The starting design was a 93-residue helical minibinder that lay with its first and fourth helices against a patch of loops on the assimilatory-type sulfite reductase of Nitratidesulfovibrio vulgaris. All structures and binding outcomes here came from a predictive model, not from measurement.

Target sequence: MSDEPKGAILQRDKLTYAIVPRTPCGLLTPDVLDAVSRVCRKYEVPIIKITSGQRLALVGMKKEAVEPMWEELRLDVGRAVELCVHYVQACPGTAVCRFGLQDSLGIGVAIEEEYVGHDFPAKVKFGISGCPFCCGESYLRDVGLVGTKKGWTLIVGGNSGGHPRIGDVLAEELSTDEAKGLIRKFMEFYRDNSGKRLRVSKFVEKTGIEAIRQAVLG

Starting binder: GSKMEKLMFKLQDIFLNNDFVKNPQLVLDKLEEAFDEFLDEVDDDVPPADIALAKSWKNDVKKIKKIKDEKEAKIQAVYFMKKMHHDYLYGSQ

Modelled complex:
Amino acid sequence: MSDEPKGAILQRDKLTYAIVPRTPCGLLTPDVLDAVSRVCRKYEVPIIKITSGQRLALVGMKKEAVEPMWEELRLDVGRAVELCVHYVQACPGTAVCRFGLQDSLGIGVAIEEEYVGHDFPAKVKFGISGCPFCCGESYLRDVGLVGTKKGWTLIVGGNSGGHPRIGDVLAEELSTDEAKGLIRKFMEFYRDNSGKRLRVSKFVEKTGIEAIRQAVLG
Amino acid sequence: GSKMEKLMFKLQDIFLNNDFVKNPQLVLDKLEEAFDEFLDEVDDDVPPADIALAKSWKNDVKKIKKIKDEKEAKIQAVYFMKKMHHDYLYGSQ
Repeated sequence: MSDEPKGAILQRDKLTYAIVPRTPCGLLTPDVLDAVSRVCRKYEVPIIKITSGQRLALVGMKKEAVEPMWEELRLDVGRAVELCVHYVQACPGTAVCRFGLQDSLGIGVAIEEEYVGHDFPAKVKFGISGCPFCCGESYLRDVGLVGTKKGWTLIVGGNSGGHPRIGDVLAEELSTDEAKGLIRKFMEFYRDNSGKRLRVSKFVEKTGIEAIRQAVLG
Repeated sequence: GSKMEKLMFKLQDIFLNNDFVKNPQLVLDKLEEAFDEFLDEVDDDVPPADIALAKSWKNDVKKIKKIKDEKEAKIQAVYFMKKMHHDYLYGSQ
């Protein structure tokens, strides 16, 4: 681990690596696509895969290629394996969805940008849904937002993994600014009060939603 | 829009007006009622694919209602919310 290239994940073959550039909420531009295509051709990267976290995994380069690829891509290094916010999954919301009630892409990008470079006790996954159909899986992510006609509902402590948990509603009818502010208070509370490597879902289960509300609302 | 699109907005209103996590049985009953109403009002102008979707969703609700473990039932109900929207986008006429 200490001799691994920055932002790279050793693959099953123990010879090649994957990198996962930061692409907030899965949003891509033509310039990003051009860079990925050009750099992957140059370094003969055999696999470009869209991940379940709405990111691009560039897979199959040798160790020596990793640092030059980061320099030539000019994309932020993704922290795919560290104890941090891993991704913000956001549905399109009001940008393109006829059922959208809130701007899930806008708030999703803002949240992702705020937590770049921040460490937490364990990996944290965000799910943001612009309406109750819940395409961002907001009840099953560590921190979730569901858009309603009256604003955002903030949910904490969901998990879709081996120990699935429906998250608890922390607050409702939040404006976008109120939701971002309350998320900040919750994330600080989690960081300051959680045990080592305890996922948000276990932290919320152990602490209890009412105690959390009193700490961050009150 | 179409009759299926109107059904989708009715489903959204059901979710907006009811707490699916706190009272999943009430919400599931309202969903089934909405599907029955749609199916009862089908005429020659409703595409067969839309009829098939509504019937499939009604069957899914019946399966979820049979889940005895409350935690598992709620998890399946949450996944069903997303499934309906996905099915509409890729299966509706």

The two helices met around target F99, P132 and F133. Binder E5, D13 and K82 formed salt bridges with target R98, K149 and E137 respectively, while binder V21, I75 and V78 covered a patch including target Y139, L140 and I166. Each variant was built on the current lead, initially this design, and compared with it.

E5Q removed the helix 1 charge that paired with target R98. Computed binding stayed about level, and the change was not kept. The glutamine hydrogen-bonded to the same arginine, apparently an adequate substitute for the salt bridge.

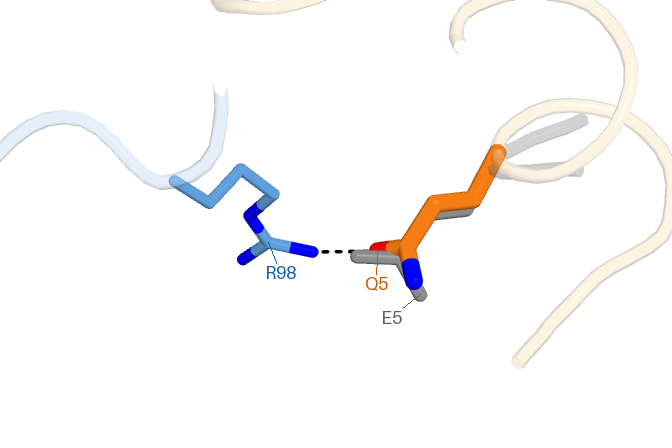
E5Q beside target R98, with the old side chain gray, the new one orange and target residues blue. These views use one predicted model apiece and draw its polar contacts as dashes; the discussion ignores those that don't recur across predictions.

Q12L/L16E/H85L altered both contact helices. Q12 had hydrogen-bonded to the target F99 backbone and touched L101 and F133; L16 had rested on target L101, P132, T148 and K149; and H85 had met target F99, F133 and C135. The prediction hardly moved, so the current lead stayed. L12 traded its hydrogen bond for nonpolar contacts, and L85 kept the histidine's partners. E16 formed a salt bridge with target K149 while binder D13 lost its own, so gains and losses may have cancelled.

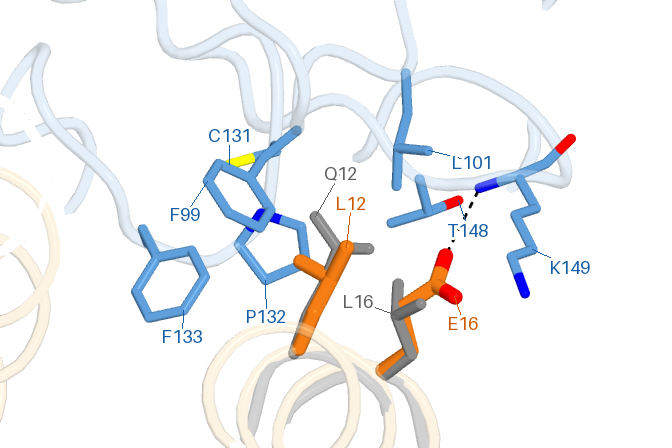
Q12L and L16E among target F99, L101, P132, F133 and K149.

In F15W/Y79V/H85W, the original residues had leaned on target P132 and F133 (F15), L140 (Y79), and F99, F133 and C135 (H85). This variant came out far behind in the prediction. W15 lost target F133 and V79 had no steady partner, although W85 additionally reached target C97. Two tryptophans may have crowded the area around F133, but their effect could not be separated from the loss of the tyrosine.

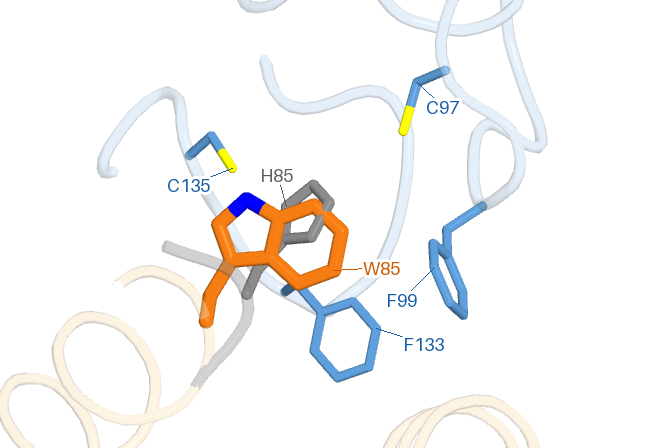
H85W with target C97, F99, F133 and C135.

D13W/F15R/H85V replaced the aspartate paired with target K149, along with the two rings flanking target F133. By the model, it was far less likely to bind. The binder could not be placed reliably, leaving no contacts to interpret. Burying a charged arginine against nonpolar P132 and F133 was one plausible cause.

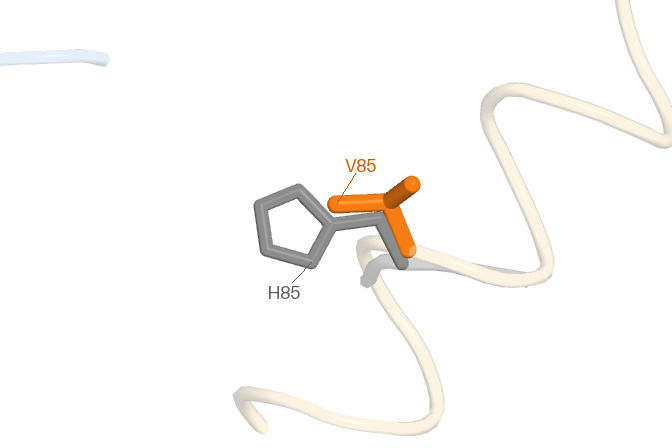
H85V, with the old binder laid onto the new pose.

F9Y/F15L/D29N changed F9, which lay against target F99, and F15, against target P132 and F133, plus a helix 2 residue with no lasting target contact. It was predicted to improve binding and became the current lead. Y9 and L15 kept the same partners, N29 stayed off the target, and binder K74 and I75 picked up target I166 and L140 respectively. The smaller leucine may have let helix 4 settle more closely, though none of these changes was tested alone.

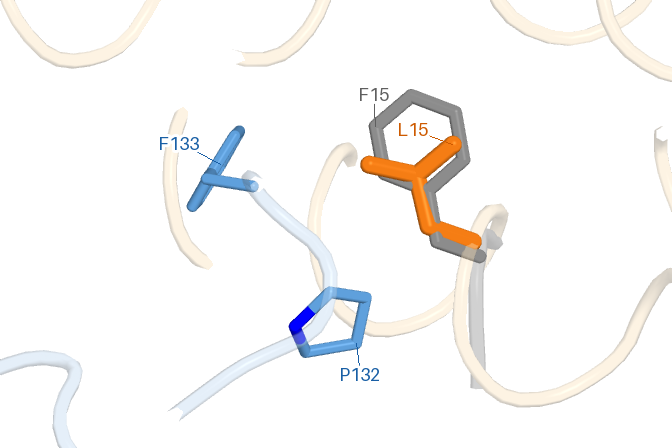
F15L against target P132 and F133.

Y9N/F20Y/M81I involved three residues that each touched a target ring: F99, Y139 and F133, in that order. Computed binding went down sharply. N9 only grazed F99, and the salt bridge from binder D13 to target K149 disappeared. I81 still reached F133, and Y20 even added a hydrogen bond to the target P132 backbone. Lost cover over F99 seemed the likeliest cost, since asparagine is short and polar.

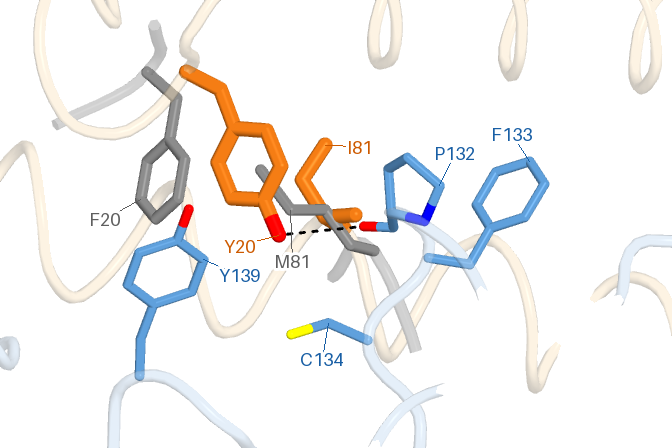
F20Y and M81I near target P132, F133, C134 and Y139.

Y9M/Q12L/V46T replaced the tyrosine on target F99, the glutamine bonded to that residue's backbone, and a loop valine without a steady target partner. The combination was predicted to impair binding and was dropped. M9 still touched F99, and L12 met target F99, C131, P132 and F133, but binder D13 and F20 lost target K149 and Y139. A flexible methionine may have suited F99 less well than a ring did.

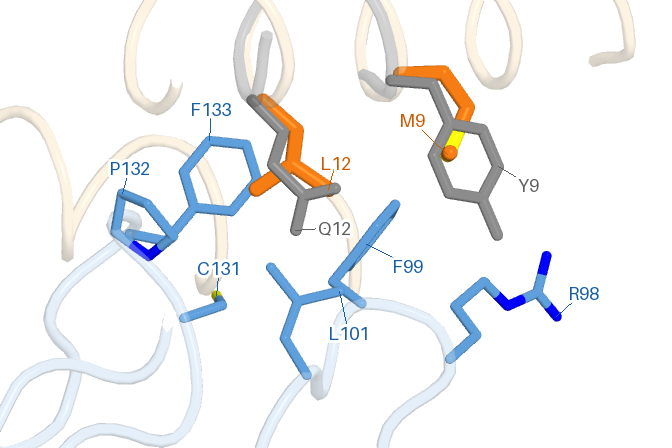
Q12L and Y9M with target R98, F99, L101, C131, P132 and F133.

K82M took away the helix 4 lysine that touched target C135, paired with E137 and shared a backbone hydrogen bond with F133. The modelled complex was about as stable as before, and the lysine was retained. Methionine preserved the backbone bond and lay against target C134 and E137, suggesting that the charge was dispensable.

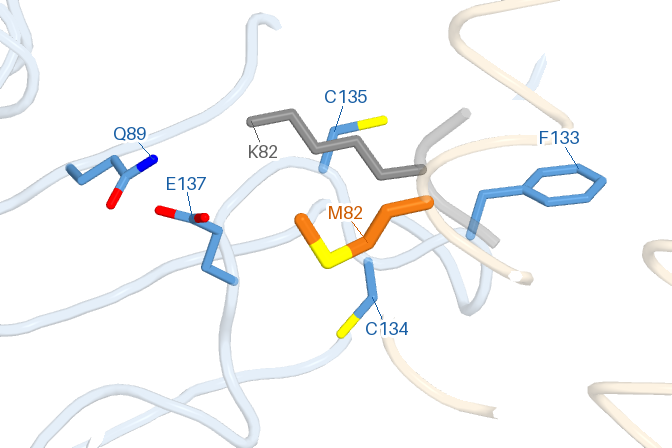
K82M with target Q89, F133, C134, C135 and E137.

L16E, now alone, put an acid where leucine had contacted target L101, P132, T148 and K149. It finished level with the current lead in the prediction and was not adopted. Glutamate gave up L101 but hydrogen-bonded to the K149 backbone, which perhaps repaid the lost packing.

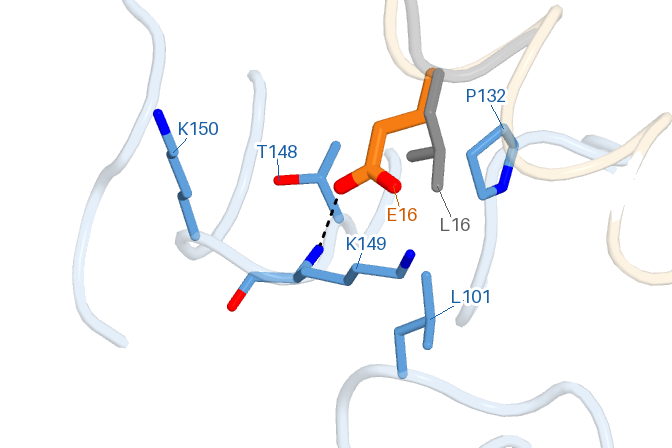
L16E beside target L101, P132, T148, K149 and K150.

Y79L exchanged the ring resting on target E137 and L140 for a smaller side chain. Predicted binding was essentially unchanged, so the tyrosine stayed. Leucine still reached L140, and that nonpolar contact may have been most of what the position contributed.

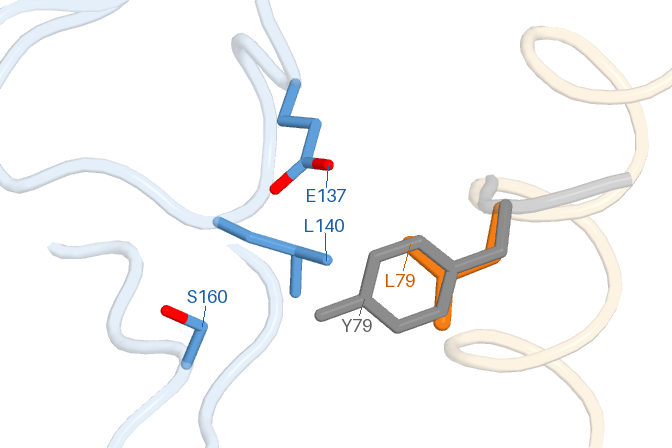
Y79L near target E137, L140 and S160.

V21M/K71V/K74I clustered around target I166. V21 had touched it and target Y139, K74 had also lain against it, and K71 had brushed target P164. The variant came out behind in the prediction. M21 and I74 kept their partners and V71 skimmed I166, while binder F20 lost Y139 and I75 lost P164. The added hydrophobic groups seemed to disturb neighboring contacts without extending the interface.

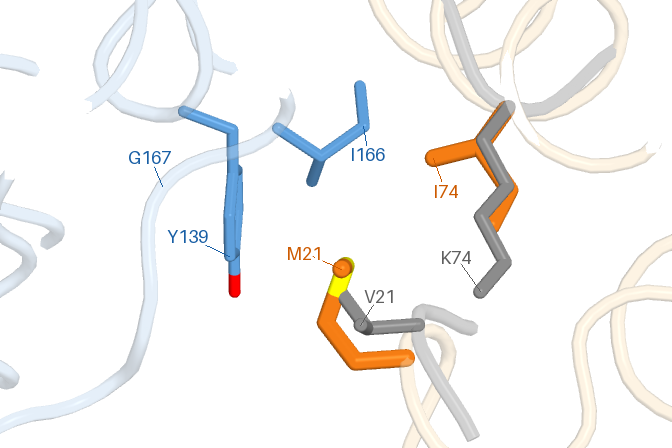
V21M and K74I with target Y139, I166 and G167.

Q12L by itself removed the glutamine that bonded to the target F99 backbone and touched F133. The model found it about equally likely to bind, and the current lead stood. Leucine spread over target F99, C131, P132 and F133, probably offsetting the missing hydrogen bond. This suggested that the setback with Y9M/Q12L/V46T arose from the other changes or from their combination.

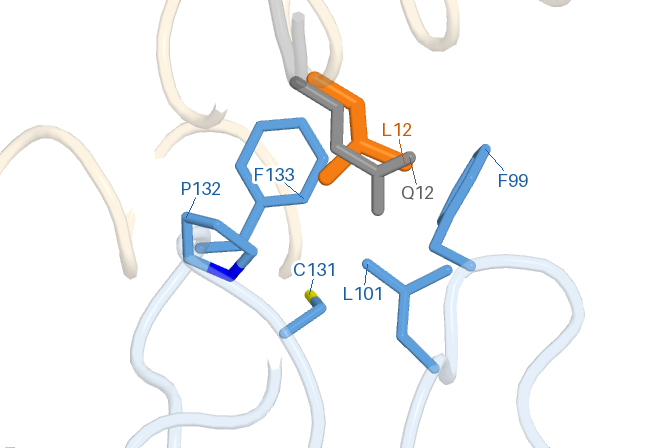
Q12L among target F99, L101, C131, P132 and F133.

K71L/M81Q/Y88Q ran along helix 4, where K71 had lightly touched target P164, M81 had contacted target F133, and Y88 had covered target F99. It was predicted to destabilize the complex severely, and no dependable bound arrangement emerged. Placing polar glutamines at both central phenylalanines may have undermined the hydrophobic core of the interface, although K71L could also have contributed.

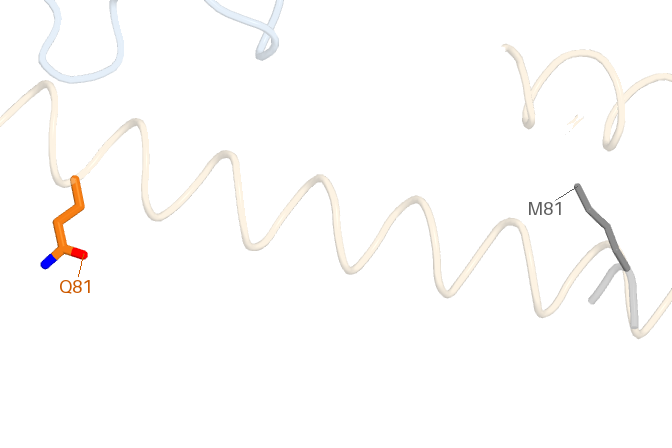
M81Q, with the old binder superimposed on the new pose.

F35L/W57F/A77M changed residues in helices 2, 3 and 4, none in sustained contact with the target. Computed binding went up slightly, making this the current lead. The new side chains also stayed off the target, so the contacts did not explain the gain. Altered packing within the binder was one possibility.

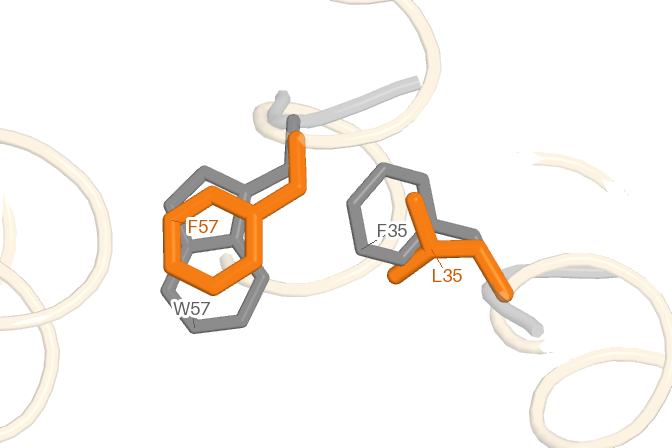
F35L and W57F in the binder.

M8R/Y79I/K82Y replaced the methionine spanning target F99 and F133, the tyrosine on target E137 and L140, and the lysine paired with E137. In the prediction it fell far behind. R8 kept F99 but lost F133, I79 had no steady contact, and Y82 retained the backbone bond without the salt bridge. Binder V21 also came away from target Y139 and I166. Since K82M had tolerated losing the charge, the likelier causes were lost packing on F133 and L140 or the bulk of Y82.

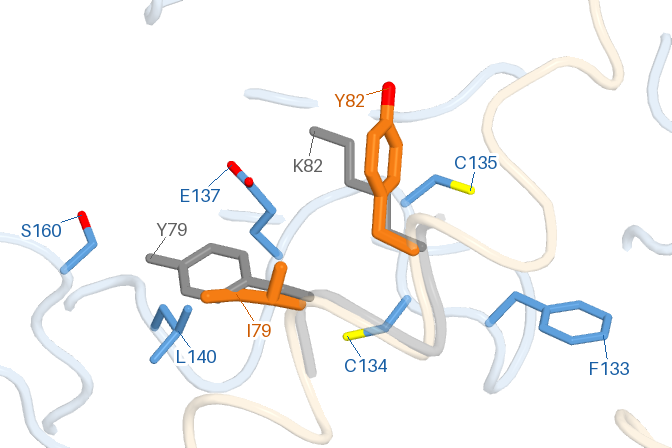
K82Y and Y79I with target F133, C134, C135, E137 and L140.

H85A cut the histidine lying against target F99, F133 and C135 back to a methyl group. The change was predicted to stabilize the complex and was carried forward. A85 touched only F133, but binder L89, a helical turn along, now reached target R98 and F99. Removing bulk probably let this end of helix 4 fit more closely.

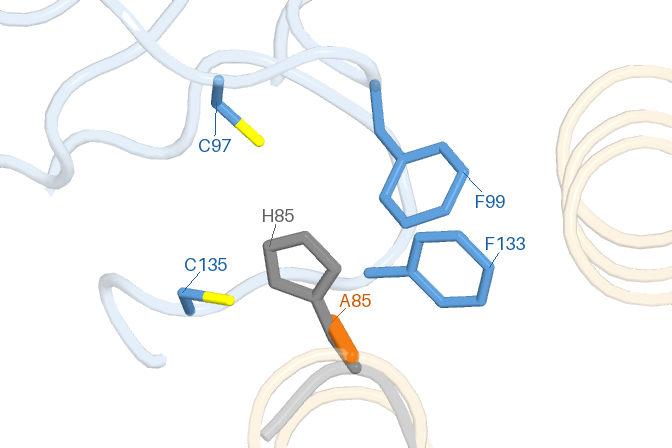
H85A with target C97, F99, F133 and C135.

The best design overall carried F9Y/F15L/D29N/F35L/W57F/A77M/H85A. It came out far ahead of the start in the prediction, with a confidently modelled interface.

Final binder: GSKMEKLMYKLQDILLNNDFVKNPQLVLNKLEEALDEFLDEVDDDVPPADIALAKSFKNDVKKIKKIKDEKEAKIQMVYFMKKMAHDYLYGSQ

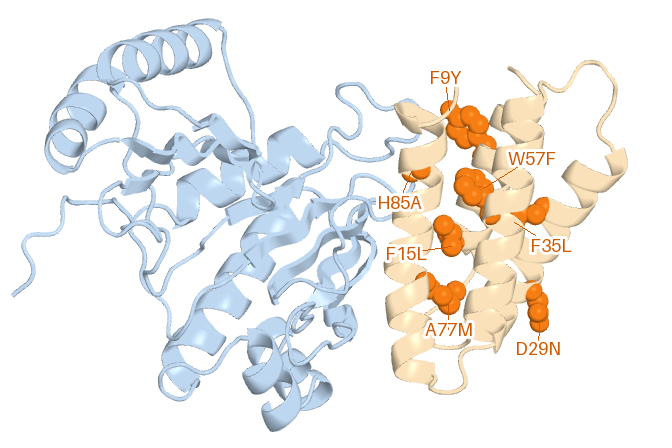
The final complex, with the target pale blue, the binder pale orange and side chains that differ from the start as orange spheres.

The predictions favored a close, largely nonpolar fit around target F99 and F133. Binder M8, Y9, Y88 and L89 covered F99, with Y9 also bonding to the target R98 backbone, while binder M8, L11, L15, M81, M84 and A85 surrounded F133. Alanine at 85 was the only gain traced to a single change; an aromatic at 9 and leucine at 15 had support only from combined changes. Binder F20, V21, I75, V78 and Y79 carried a second patch on target Y139, L140 and I166, where either tyrosine or leucine at 79 could reach L140.

Polar contacts were more negotiable in the model. Binder positions 5, 12, 16 and 82 accepted glutamine, leucine, glutamate and methionine respectively, with the backbone bond from 82 to target F133 preserved. Judging from variants with several changes, the predictions favored avoiding arginine at binder positions 8 and 15, polar amides at 9, 81 and 88, tryptophan at 15 and 85, β-branched residues at 79, and extra hydrophobic groups around target I166.